The binder covered a mostly helical surface of a DUF6973 domain-containing protein from Blastocatellia, where aromatic and aliphatic side chains lay beside polar and positively charged ones. All structures and effects on binding described here were computed, not measured.

Target sequence: MSAYEQWNKLNPSEKLAIAQYPALGTAVPVAKDKAFAETVKRFGHQGRNDNSDAFRHCYWSALLTRDVGFLAAYAFTTAHEDVPSNPPAEKEMDLHNNMQGMVIGIRHKGSSDDQILSDACFSALAAGKLKVISP

Starting binder sequence: MKKKDIKKVVKRFAKFFDLDDDIEEYILEMVDDDSDNDDFSKEQVKAILRFLKFLAKQKQEEQ

Co-folded model of the target and the binder:
Amino acid sequence: MSAYEQWNKLNPSEKLAIAQYPALGTAVPVAKDKAFAETVKRFGHQGRNDNSDAFRHCYWSALLTRDVGFLAAYAFTTAHEDVPSNPPAEKEMDLHNNMQGMVIGIRHKGSSDDQILSDACFSALAAGKLKVISP
Amino acid sequence: MKKKDIKKVVKRFAKFFDLDDDIEEYILEMVDDDSDNDDFSKEQVKAILRFLKFLAKQKQEEQ
């Protein structure tokens, strides 16, 4: 997918977040790809509103927070959930799981080991710290 | 909002809700960025306050 096509898929709020924090332009595609791959590895699928979805939101947010900082990560992940088609309950779930990921990213800011973040997000899911509508 | 004012809010909030020291230190360092820009946008302040609220709720659920 071309950079032009990737940009055109972003909602207006996501574009504003990237304009404010340009490091997101590089970091977001990387975090999304890593979170997709790790989710498939751990769960065997990419679900919606289930355990895999909660993990994916936590992990991509942890990666962003570690790599580009809290303000940038918050701006983009919140913008990502700000779409008219996103039901309020699902938006609340996604925002909660993104914030749990931000905590994990902060606590492991000194580590370049993605697996530490992935393990922490999976442990948060297992401990009931992530929100899941369709377990 | 001025850097010093948001730092006061963060410190008072963290003390009241007994937030973890490592998280508070991170937020204070982030706010205390070395740039001479000491104004935070309304969006940045909202992000920090919502995150503090999330942390407070999580702390209460641990008790």
């Amino acid at each position: 997918m071309s950079a032009y096509e990737q940009w055109n898929k972003l909602n207006p709020s996501e574009k504003l977040a990237i304009a404010q924090y340009p490091a997101l332009g590089t970091a977001v595609p990387v975090a999304k790809d890593k979170a997709f791959a790790e989710t498939v590895k751990r769960f065997g699928h990419q679900g919606r509103n289930d355990n895999s979805d909660a993990f994916r939101h936590c992990y991509w947010s942890a990666l962003l927070t570690r790599d580009v900082g809290f303000l940038a990560a918050y701006a983009f992940t919140t913008a990502h959930e700000d779409v008219p088609s996103n039901p309020p309950a699902e938006k609340e779930m996604d925002l909660h799981n993104n914030m749990q990921g931000m905590v994990i990213g902060i606590r492991h800011k000194g580590s370049s080991d993605d697996q530490i973040l992935s393990d922490a997000c999976f442990s948060a899911l297992a401990a009931g710290k992530l929100k899941v509508i369709s377990p | 909002m001025k850097k010093k004012d948001i730092k006061k809010v963060v410190k008072r909030f963290a003390k009241f809700f007994d937030l973890d020291d490592d998280i508070e230190e991170y937020i204070l360092e982030m706010v205390d960025d070395d740039s001479d820009n000491d104004d935070f946008s309304k969006e940045q302040v909202k992000a920090i306050l919502r995150f503090l609220k999330f942390l407070a709720k999580q702390k209460q659920e641990e008790q």

The binder's second helix lay against target F70, L71, I106 and R107, and its third reached Y21, Y74, H96, M99, Q100 and V103. Every swap was made in the binder, on the running best, which at first was the starting design.

## Mutant 1

The swaps were M to E at position 30, which had packed against target F70 and L71, and L to F at position 55, which had grazed V103. The mutant ranked far lower. Binder E30 hydrogen-bonded to the backbone of F70 and L71, and F55 met V103 and R107, but several neighbouring contacts disappeared. A charge beside this hydrophobic patch may have been costly, as may the added bulk.

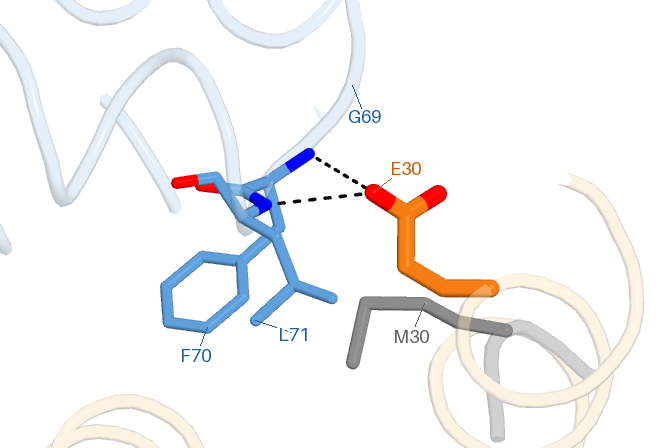
M to E at position 30 beside G69, F70 and L71, with the old side chain gray, the new one orange and target residues blue. Here and below, any dashes link polar atoms that lie close in one sampled model; only those that persist from model to model count as bonds in the text.

## Mutant 2

D to E at position 20 and D to Y at position 22 replaced both salt-bridge partners of target R107. F to V at position 54 replaced a ring resting on H96, M99 and Q100. Predicted binding was greatly reduced. Binder Y22 hydrogen-bonded to R107, but neither bridge survived, and V54 reached only M99. Either loss could have mattered.

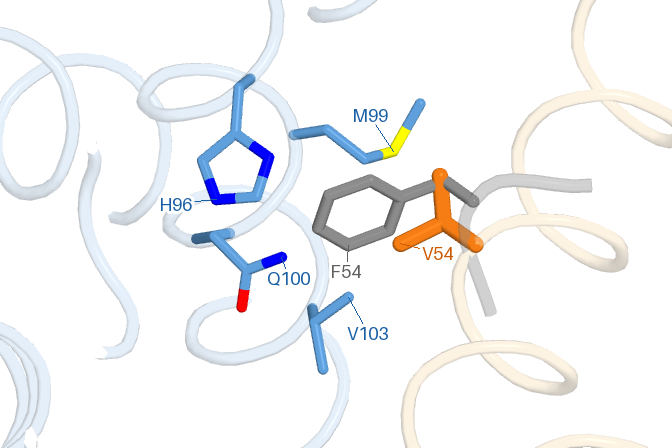
F to V at position 54, with target H96, M99, Q100 and V103.

## Mutant 3

D to L at position 20 altered a salt-bridge partner of target R107, and M to F at position 30 altered the contact with F70 and L71. The modelled interaction got much weaker. Leucine could not pair with the arginine's charge. Binder F30 kept both partners, but Y26 lost its packing against F70, perhaps through crowding.

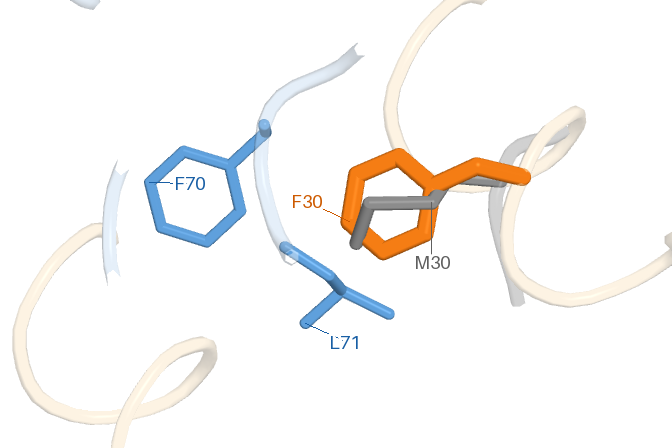
M to F at position 30, with target F70 and L71.

## Mutant 4

This mutant combined A to K at position 47, which had touched target Y74, with Q to T at position 58, which had hydrogen-bonded to Q100. The pair was predicted to be very damaging. Binder K47 reached Y74 and A75, T58 scarcely met Q100, and Q44 lost Y21 and L71. The long, charged lysine may have displaced that part of the helix.

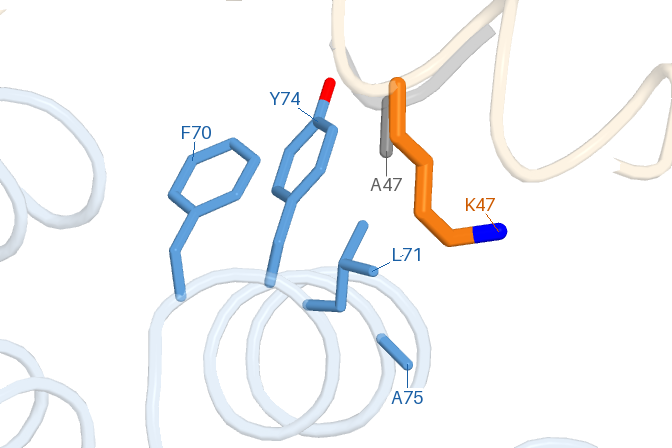
A to K at position 47, with target F70, L71, Y74 and A75.

## Mutant 5

The swaps were I to Q at position 23, S to R at position 41 and Q to L at position 44. The isoleucine had packed against target I106 and R107, the serine had brushed target Q20, and the glutamine had bonded to Y21 and touched L71. The mutant ranked far lower. It could not be placed reliably on the target, so no contacts could explain the drop.

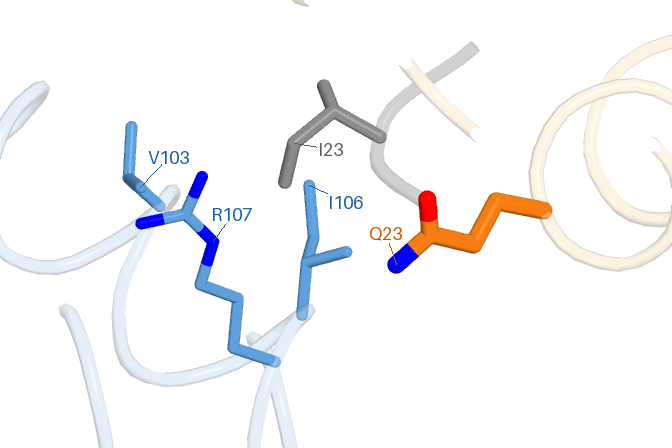
I to Q at position 23, overlaid on the earlier design's pose, with target V103, I106 and R107.

## Mutant 6

R to Q at position 50 and F to W at position 54 changed residues lying on target Y74 and on H96, M99 and Q100, respectively. E to M at position 62 changed one that grazed K129. Predicted binding was essentially unchanged, and the starting design stayed. Binder W54 kept the old ring's partners, added V103 and hydrogen-bonded to H96. These gains may have offset lost contacts, including the bond from binder Q58 to Q100.

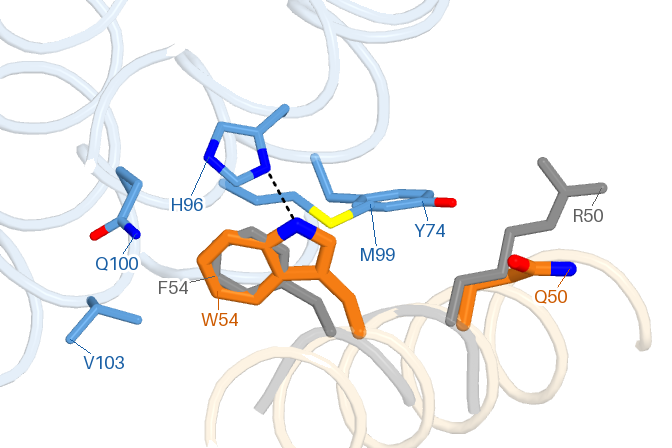
F to W at position 54 and R to Q at position 50, with target Y74, H96, M99, Q100 and V103.

## Mutant 7

Here D to E at position 20, a salt-bridge partner of target R107, came with D to V at position 36, which had no lasting contact, and R to N at position 50, which lay on Y74. The set was predicted to be tolerated, without displacing the running best. Binder E20 kept the bridge this time, and N50 hydrogen-bonded to Y74, so the interface chemistry was largely preserved.

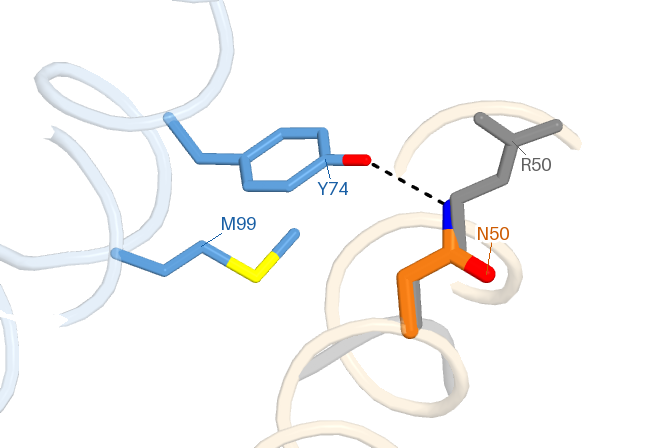
R to N at position 50, with target Y74 and M99.

## Mutant 8

The swaps were Y to H at position 26, A to I at position 47 and F to L at position 51. The tyrosine had bonded to target F70's backbone and touched I106 and K109, the alanine had met Y74, and the phenylalanine had spanned F70, M99, M102, V103 and I106. The mutant ranked about level and was not kept. Binder H26 bonded to R107's backbone, and L51 retained only F70 and I106. I47 covered F70, L71 and Y74, possibly compensating.

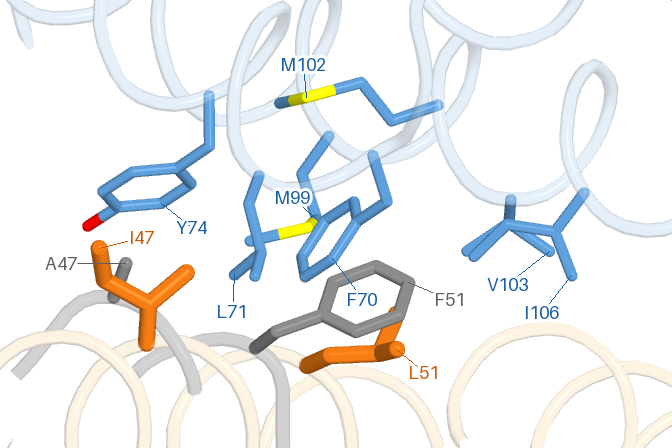
F to L at position 51 and A to I at position 47, with target F70, L71, Y74, M99, V103 and I106.

## Mutant 9

D to Q at position 22 changed a salt-bridge partner of target R107. E to K at position 29 changed a residue that skimmed K109, and D to E at position 34 one with no stable contact. Predicted binding was improved, and all three were carried forward. Binder Q22 packed against R107 and bonded to its backbone, E34 reached L71, and K29 held no contact. Both new contacts plausibly helped, with D20 still supplying a salt bridge.

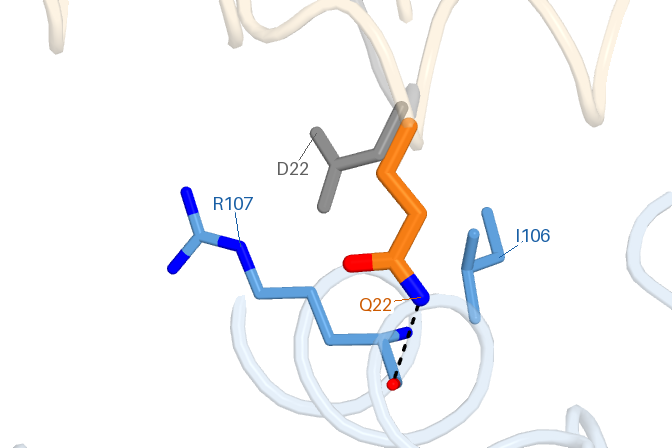
D to Q at position 22, with target I106 and R107.

## Mutant 10

M to L at position 30, on target F70 and L71, was joined by F to Y at position 54, on H96, M99, Q100 and V103, and Q to T at position 58, bonded to Q100. Together they were predicted to weaken binding. Binder L30 kept its partners, Y54 gained hydrogen bonds to Q100 but lost V103, and T58 lost contact. The new bonds apparently did not repay the losses.

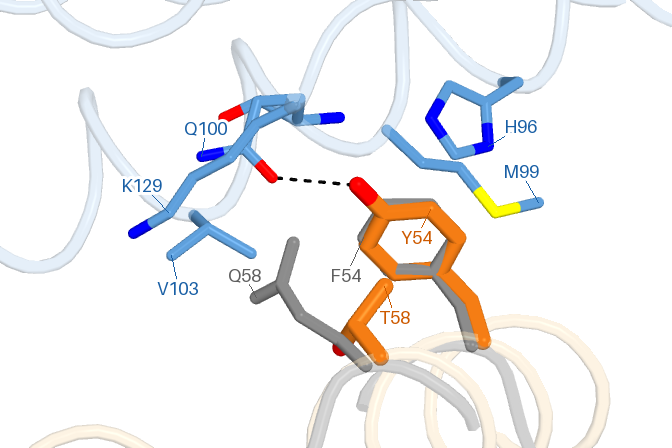
F to Y at position 54 and Q to T at position 58, with target H96, M99, Q100, V103 and K129.

## Mutant 11

Q to N at position 44 shortened the residue bonded to target Y21, and F to I at position 54 replaced the ring spanning H96, M99, Q100 and V103. The modelled interaction became far weaker. Binder N44 kept L71 but lost Y21, and I54, like valine earlier, touched only M99. Both side chains probably lacked the reach.

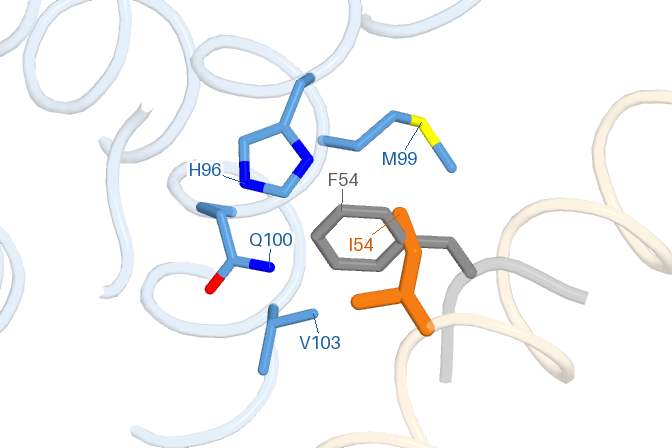
F to I at position 54, with target H96, M99, Q100 and V103.

## Mutant 12

The swaps were D to Q at position 20, E to M at position 34 and Q to E at position 58, whose old residues had engaged target R107, L71 and Q100, respectively. The mutant ranked lower. Binder E58 still bonded to Q100, but M34 hardly met L71, and binder Q20 offered R107 only a hydrogen bond. Losing the remaining salt bridge to R107 was one likely cost.

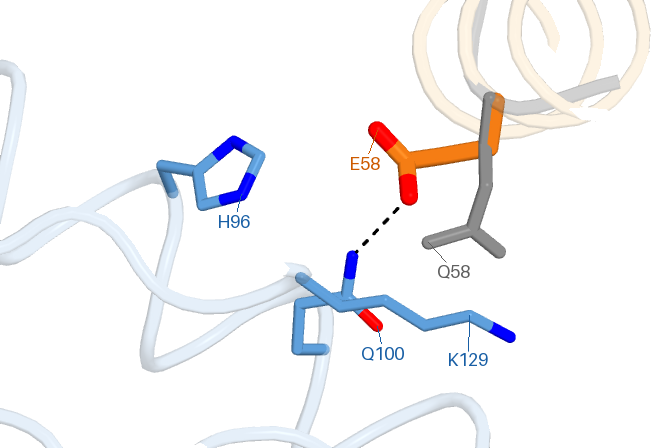
Q to E at position 58, with target H96, Q100 and K129.

## Mutant 13

Y to I at position 26 replaced a contact with target F70, I106 and K109. Alongside came E to I at position 34, on L71, and E to M at position 62, near K129. Predicted binding fell steeply. Binder I26 kept only I106, while I34 met L71 and M62 met K129. M30 and Q44 both lost L71, and Q44 also lost Y21, suggesting that the binder had shifted.

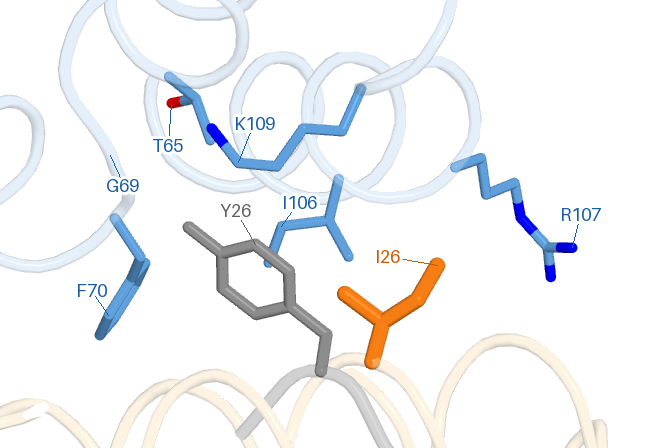
Y to I at position 26, with target G69, F70, I106, R107 and K109.

## Mutant 14

Two rings were exchanged: Y to A at position 26, which had contacted target F70, I106 and K109, and F to L at position 51, which had covered F70, M102, V103 and I106. The pair was predicted to be advantageous and entered the running best. Binder A26 touched I106, and L51 packed against F70, M99 and I106. Q22 gained another bond to R107 and E34 reached G69, although Q58 lost its bond to Q100. The smaller side chains may have let the helices settle more favorably.

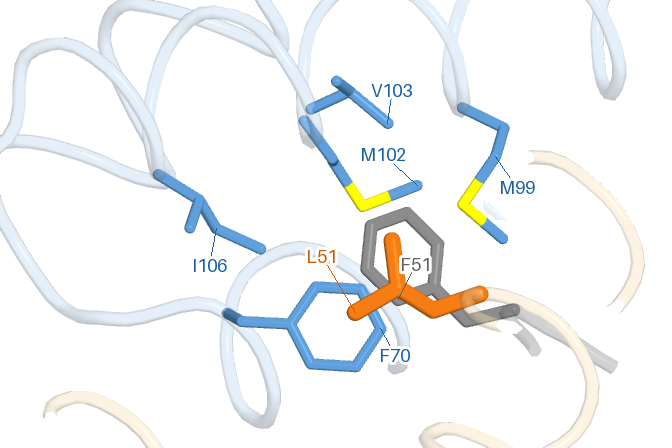
F to L at position 51, with target F70, M99, M102, V103 and I106.

## Mutant 15

E to W at position 34 replaced a residue now bonded to the backbone of target F70 and L71. It came with A to V at position 47, on F70 and Y74, and L to I at position 51, on F70, M99 and I106. Predicted binding was sharply reduced. No dependable pose emerged, so crowding around F70 remained only a guess.

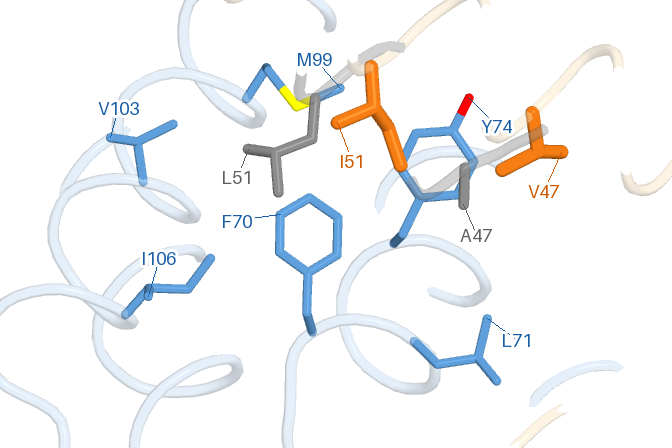
L to I at position 51 and A to V at position 47, with target F70, L71, Y74, M99, V103 and I106.

## Mutant 16

The swaps were R to H at position 50, L to Q at position 51 and F to V at position 54. The arginine had brushed target Y74 and M99, while the other two had covered the patch running from F70 and I106 to H96. The mutant ranked far lower. Its placement was too uncertain to yield contacts, though losing hydrophobic surface was a plausible cause.

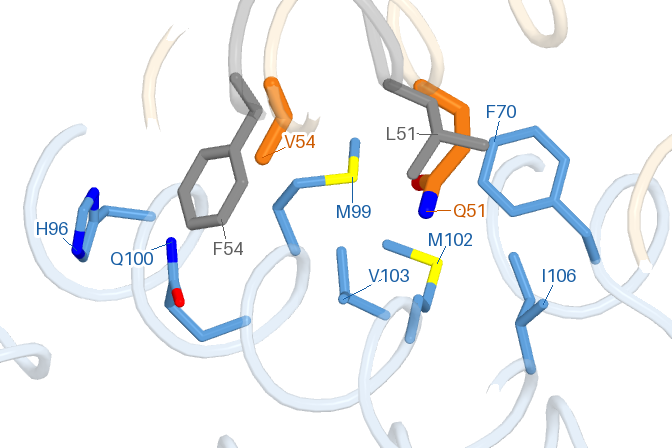
L to Q at position 51 and F to V at position 54, with target F70, H96, M99, Q100, V103 and I106.

## What the predictions favored

The best design was mutant 14, which ranked above the start and had a confidently modelled interface. It carried D to Q at position 22, Y to A at position 26, E to K at position 29, D to E at position 34 and F to L at position 51.

Final binder sequence: MKKKDIKKVVKRFAKFFDLDDQIEEAILKMVDDESDNDDFSKEQVKAILRLLKFLAKQKQEEQ

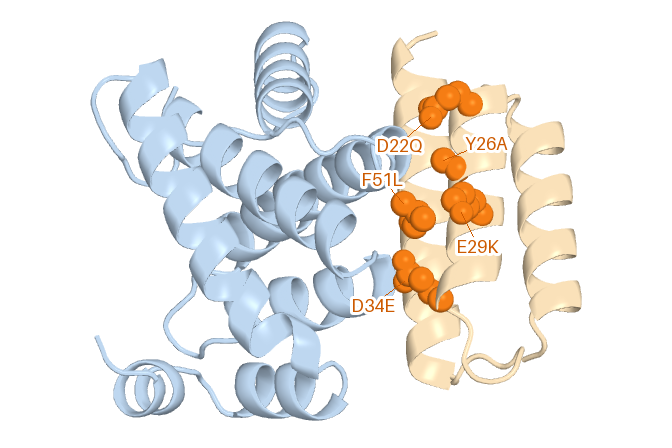
The final complex, with the target pale blue, the binder pale orange and side chains that differ from the start as orange spheres.

Because swaps always came in groups, each preference was an inference. At the centre, the predictions favored hydrophobic side chains: leucine at binder position 51 against target F70, M99 and I106, and phenylalanine at 54 across H96, M99, Q100 and V103, with tryptophan tolerated. Alanine sufficed at 26 and 47, and every mutant that replaced methionine at 30 ranked lower.

Around that core, they favored an acid at binder position 20 and glutamine at 22 for target R107, glutamate at 34 for the backbone of F70 and L71, and glutamine at 44 for Y21. Position 50 accepted smaller polar residues. The changes to avoid were those that recurred in lower-ranked mutants: valine or isoleucine at 54, an uncharged residue at 20, a hydrophobic one at 34, and anything that broke the bond from position 44 to target Y21.